The target was a macro domain-containing protein, and the binder was an antibody Fv. The site lay across several target loops and an adjoining helical surface, mixing basic and aromatic side chains with exposed backbone.

Target sequence: MKYKEEVKDLFSVSEDYYFAHCISADFGMGKGIVVEFNKRFDMKHILQRKYPEYAKHFMDCKISGDCILEGRVLNLITKERYFHKPTLAAMKAALQKMKEICERESIYKIAMPTIGAGLDRLKWEDVATQIKNVFEDTEIEILVCKLK

Starting Fv: VH: EVQLQESGPSLVKPSQTLSLTCSVTGDSVTERFWSWIRKFPGNKLEYMGYIDIDGDTIYHPSLKSRISITRDTSKNQYYLQLNSVTTEDTATYYCARIPLDYWGQGTSVTVSS VL: DIVLTQSPATLSVTPGDSVSLSCRASQSVGNELHWYQQKSHESPRLLIKYADELQSGIPSRFSGSGSGTDFTLSINSVETEDFGMYFCQQADEGDQTFGGGTKLEIK

Numbering was sequential along each chain, with no antibody numbering scheme. All structures and binding effects were computed, not measured, and may be mistaken.

Initially, heavy-chain Phe33, Tyr50, Ile98 and Pro99 gathered around target Tyr82 and Phe83, while acidic residues from both chains paired with target Lys31, Lys44, Arg81, Lys85 and Arg121. Each candidate was built on, and compared with, the best design so far, called the template.

Candidate 1, heavy-chain D52L+T57G, was expected to hurt binding severely. Asp52 had formed a salt bridge with target Lys31, which Thr57 only grazed, and the new pair gave no reliable complex. Leucine cannot pair with a charge and glycine loosens a backbone, so either could have been responsible.

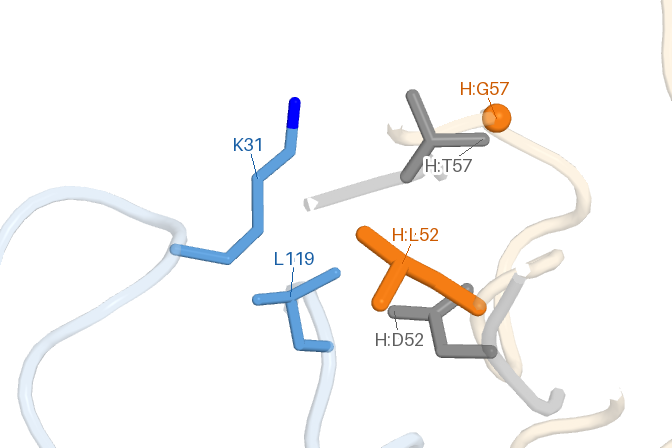
Heavy-chain D52L+T57G near target Lys31 and Leu119, with old side chains gray, new ones orange and target residues blue. Dashes in these pictures mark polar contacts in a single prediction; only those that persist from model to model count as bonds in the text.

Candidate 2, heavy-chain I53R with light-chain G30Y, was expected to help greatly and became the template. Like the isoleucine, Arg53 rested against target Lys85 and Arg121, but it added hydrogen bonds to the target backbone at Phe83, His84 and Leu119. These plausibly outweighed repulsion from target Lys79 and Arg121. Light-chain Tyr30 lay against target Gln48, whereas glycine had only brushed target Pro52. Neither substitution was tested alone.

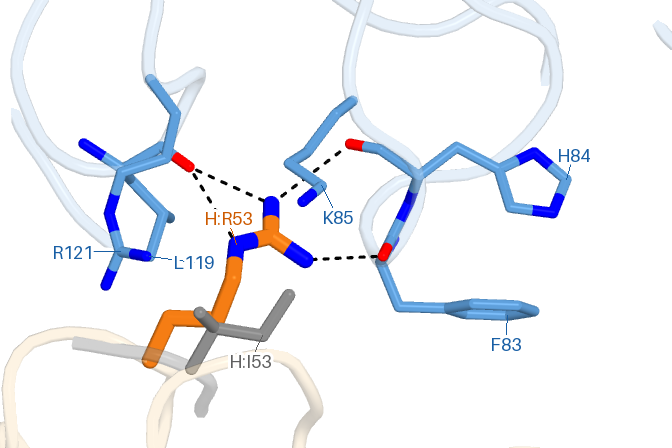
Heavy-chain I53R beside target Phe83, His84, Lys85, Leu119 and Arg121.

Heavy-chain T30W+E31Y+R53V+I58Y, candidate 3, was expected to hurt badly. No dependable binding mode emerged. In the template, Thr30 had made a backbone hydrogen bond to target Arg121, Glu31 had paired with target Lys85 and Arg121, and Ile58 had covered target Gly30 and Lys31. Losing the Glu31 charge and the Arg53 side-chain hydrogen bonds may have mattered, as may the added bulk.

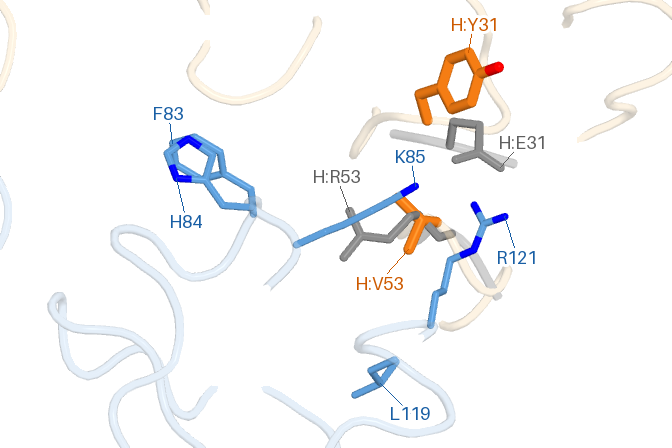
Heavy-chain R53V+E31Y with target Phe83, His84, Lys85, Leu119 and Arg121.

Candidate 4 combined heavy-chain I58L with light-chain A91P and was expected to make little difference, so the template stayed. Leu58 covered target Gly30 and Lys31 as its isomer had, and Pro91, like alanine, remained at the fringe of target Tyr82. Light-chain Tyr50 gained contact with target Met59, and light-chain Glu53 a salt bridge to target Lys56, without evident benefit.

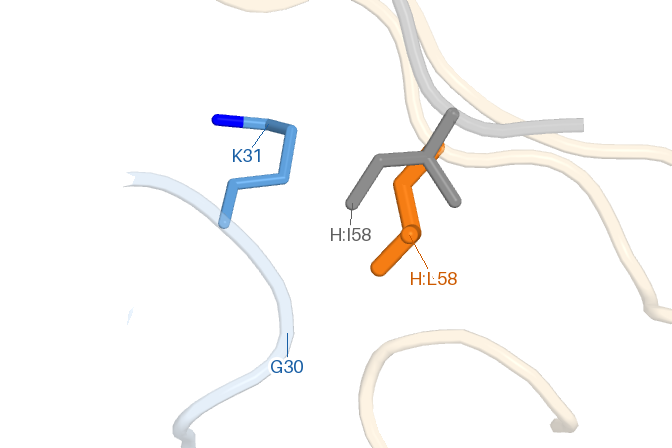
Heavy-chain I58L against target Gly30 and Lys31.

For candidate 5, heavy-chain F33L+Y50I+D56N with light-chain A91S, the expectation was serious harm. Phe33 had nestled against target Tyr82, Phe83 and Leu119, Tyr50 against target Lys31 and Tyr82, and Asp56 against that same lysine; Ala91 had been peripheral. The variant could not be placed confidently. Smaller aliphatic groups may have failed to replace the two broad rings, although the other substitutions could have contributed.

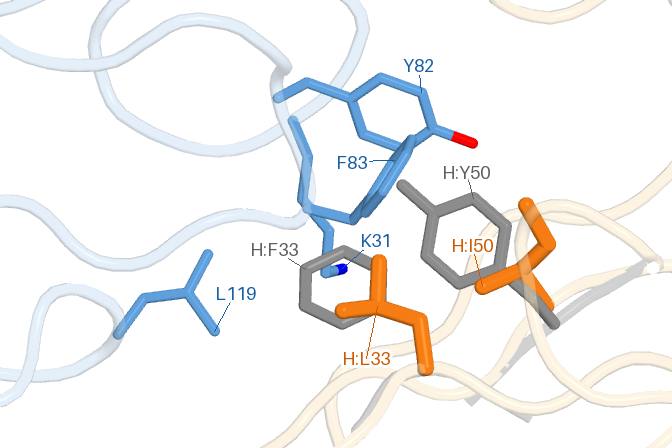
Heavy-chain F33L+Y50I laid onto the template pose, with target Lys31, Tyr82, Phe83 and Leu119.

Heavy-chain I58D with light-chain A91L, candidate 6, was expected to hurt substantially. Asp58 gave up the isoleucine's packing on target Gly30 and Lys31, scarcely reaching the lysine and forming no salt bridge. Leu91 only skimmed target Tyr82 and Phe83, and light-chain Asn31 lost contact with target Glu53. Position 58 appeared to prefer nonpolar surface to an opposite charge, though Leu91 might have shared the blame.

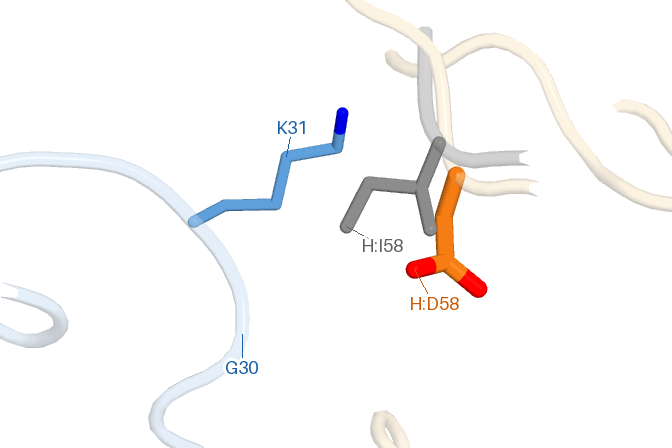
Heavy-chain I58D near target Gly30 and Lys31.

Candidate 7, light-chain H34W alone, was expected to hurt. The histidine had made no lasting target contact, and tryptophan just reached target Arg81. Light-chain Tyr50 gained contact with target Met59, and light-chain Asp52 a salt bridge to target Lys56, so the contacts did not explain the decline.

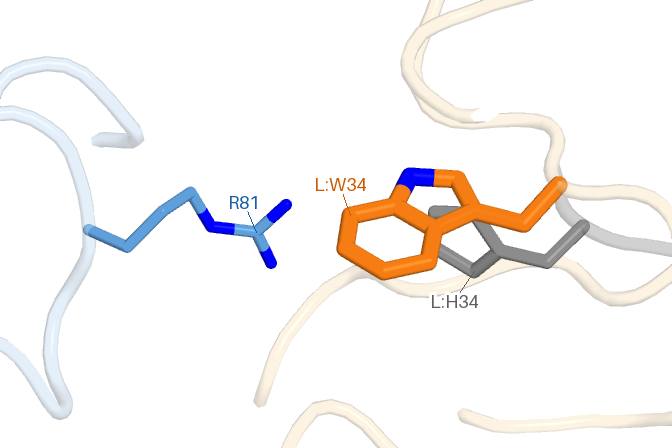
Light-chain H34W near target Arg81.

Heavy-chain R53F+I98P, candidate 8, was expected to hurt sharply. Phenylalanine could not reproduce the arginine's side-chain hydrogen bonds to the target backbone, while proline replaced an isoleucine packed against target Phe83 and may have distorted CDR-H3. No credible complex was obtained, and the two effects could not be separated.

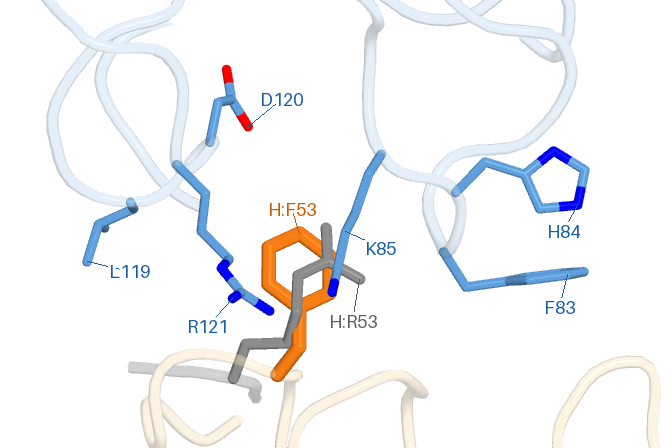
Heavy-chain R53F with target Phe83, His84, Lys85, Leu119, Asp120 and Arg121.

Candidate 9, heavy-chain I58L with light-chain Y30G+E32L+H34W, was expected to help and became the template. Leu58 preserved the existing contacts, and the return to Gly30 gave up target Gln48, suggesting that Tyr30 was dispensable. Glu32 had paired with target Arg81; Leu32 instead lay against target Asp26, while Trp34 now packed properly against the arginine. Light-chain Tyr50 moved its hydrogen bond from target Arg81 to target Glu80 and gained contact with target Met59. Since H34W alone had been unfavorable, removing the glutamate may have freed the arginine to meet the indole ring, but no candidate isolated this pairing.

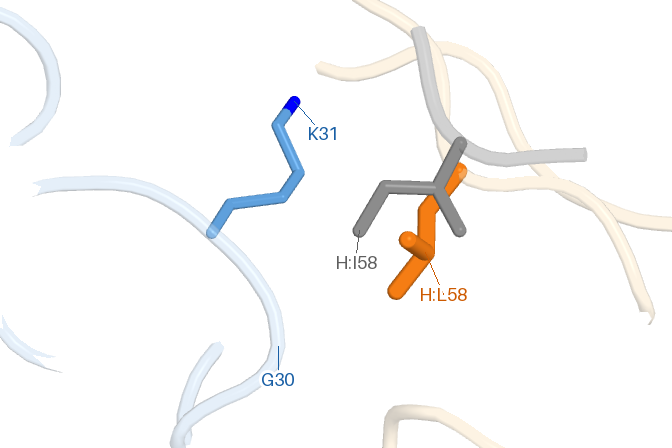
Heavy-chain I58L beside target Gly30 and Lys31.

Heavy-chain P99K with light-chain N31Y, candidate 10, was expected to leave binding about the same and was not retained. Lys99 still met target Phe83, and Tyr31 kept the asparagine's contacts with target Glu53 and Lys56. Heavy-chain Ile98 gained contact with target Tyr82 and light-chain Glu93 with target Gly30, but light-chain Ser67 lost its hydrogen bond to target Glu53. Gains and losses may have cancelled.

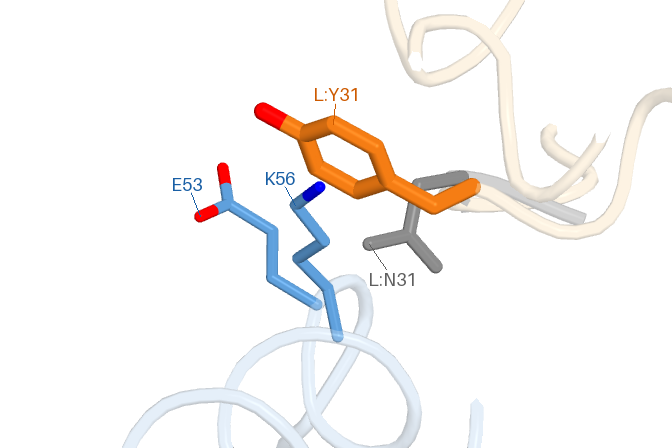
Light-chain N31Y against target Glu53 and Lys56.

Candidate 11, heavy-chain P99A alone, was expected to help and became the template. Alanine kept the proline's contact with target Phe83. Heavy-chain Ile98 reached target Tyr82, light-chain Glu93 packed against target Gly30, and light-chain Asp92 gained a hydrogen bond to target Gln48. Removing the proline ring may have let CDR-H3 settle. Lysine had allowed similar packing with no net gain, perhaps because of its size, its charge or the accompanying N31Y.

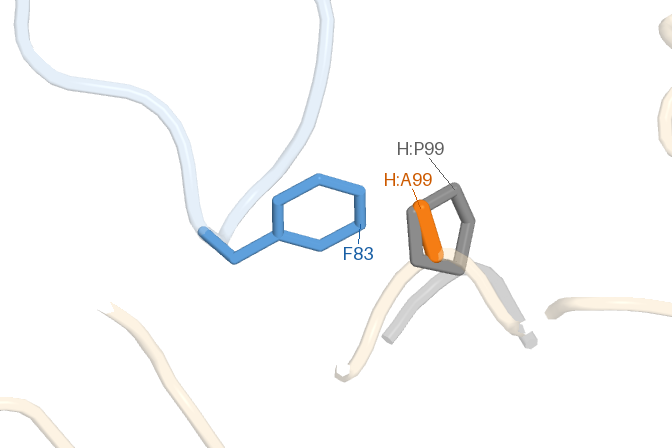
Heavy-chain P99A beside target Phe83.

Light-chain Y50T+D92E, candidate 12, was expected to hurt heavily. Tyr50 had spanned target Ala55, Lys56, Met59 and Glu80, hydrogen bonding to the glutamate, while Asp92 had engaged target Lys44 and Gln48. The variant had no trustworthy docked arrangement. Threonine was probably too small to cover that surface, and the longer glutamate may have misplaced an otherwise conserved charge.

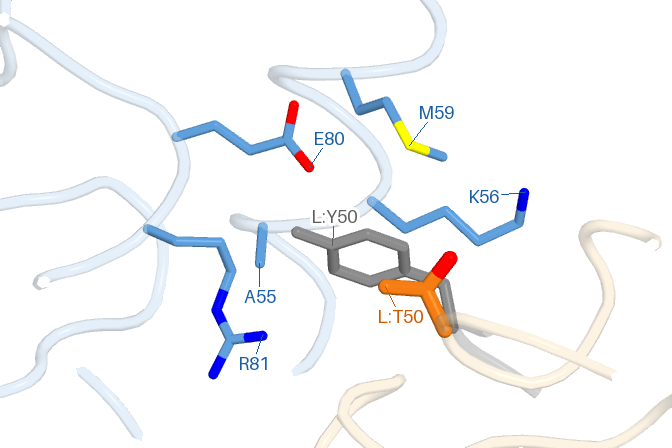
Light-chain Y50T laid onto the template pose, with target Ala55, Lys56, Met59, Glu80 and Arg81.

Candidate 13, light-chain L32A alone, was also expected to hurt greatly. Alanine lost the leucine's contact with target Asp26, and the Fv shifted. Heavy-chain Glu31 lost its salt bridge to target Lys85, while heavy-chain Tyr50 and Asp52 lost packing against target Lys31 and Leu119, respectively. The leucine's bulk therefore seemed to steady the seating of both chains.

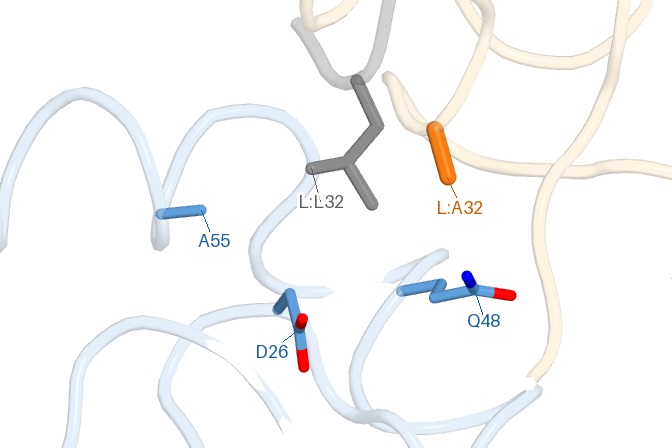
Light-chain L32A near target Asp26, Gln48 and Ala55.

Heavy-chain D52N+L58P with light-chain L32F+D92I, candidate 14, was expected to hurt severely. It removed the acids that had paired with target Lys31 and Lys44, put proline where leucine had covered target Lys31, and enlarged the side chain facing target Asp26. No reliable complex resulted, and no single cause could be assigned.

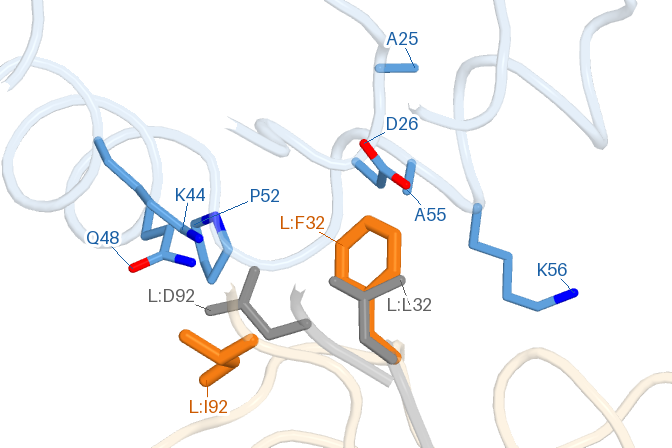
Light-chain L32F+D92I laid onto the template pose, with target Ala25, Asp26, Lys44, Gln48, Pro52, Ala55 and Lys56.

Candidate 11 was the best design overall, carrying heavy-chain I53R+I58L+P99A and light-chain E32L+H34W. Its interface was modelled with confidence, and it was expected to bind far better than the starting Fv.

Final Fv: VH: EVQLQESGPSLVKPSQTLSLTCSVTGDSVTERFWSWIRKFPGNKLEYMGYIDRDGDTLYHPSLKSRISITRDTSKNQYYLQLNSVTTEDTATYYCARIALDYWGQGTSVTVSS VL: DIVLTQSPATLSVTPGDSVSLSCRASQSVGNLLWWYQQKSHESPRLLIKYADELQSGIPSRFSGSGSGTDFTLSINSVETEDFGMYFCQQADEGDQTFGGGTKLEIK

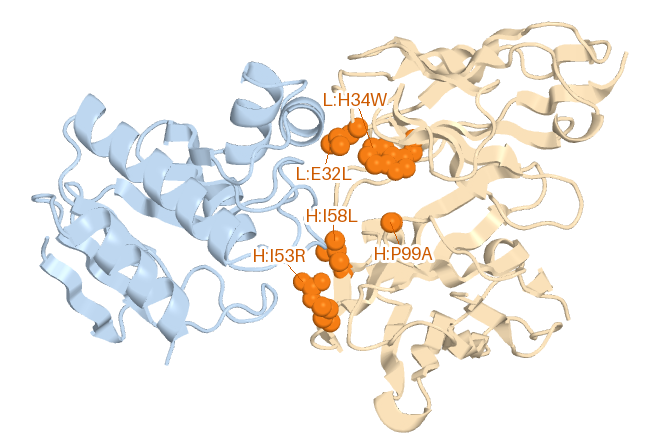
The final complex, with the target pale blue, the binder pale orange and side chains differing from the start as orange spheres.

The predictions favored enclosing target Tyr82 and Phe83 with heavy-chain aromatics at 33 and 50, isoleucine at 98 and a small alanine at 99. Heavy-chain 53 suited arginine, able to hydrogen bond to the target backbone, and 58 suited isoleucine or leucine over target Lys31. On the light chain, they favored leucine at 32 against target Asp26, tryptophan at 34 against target Arg81 in that leucine's company, and tyrosine at 50 across the helix. Acids at heavy-chain 31, 52 and 54 and light-chain 52 and 92 matched the target's basic residues, while light-chain Glu93 and Gln96 hydrogen bonded to the target's Met29–Gly30 backbone and Tyr82, respectively.

The predictions argued most directly against shrinking light-chain Leu32 or introducing light-chain Trp34 alone. Combined substitutions also cautioned against trimming the contacting aromatics, replacing heavy-chain Arg53 with a hydrophobic residue, putting an acid at heavy-chain 58, or neutralizing the acids facing target Lys31, Lys44 and Lys85.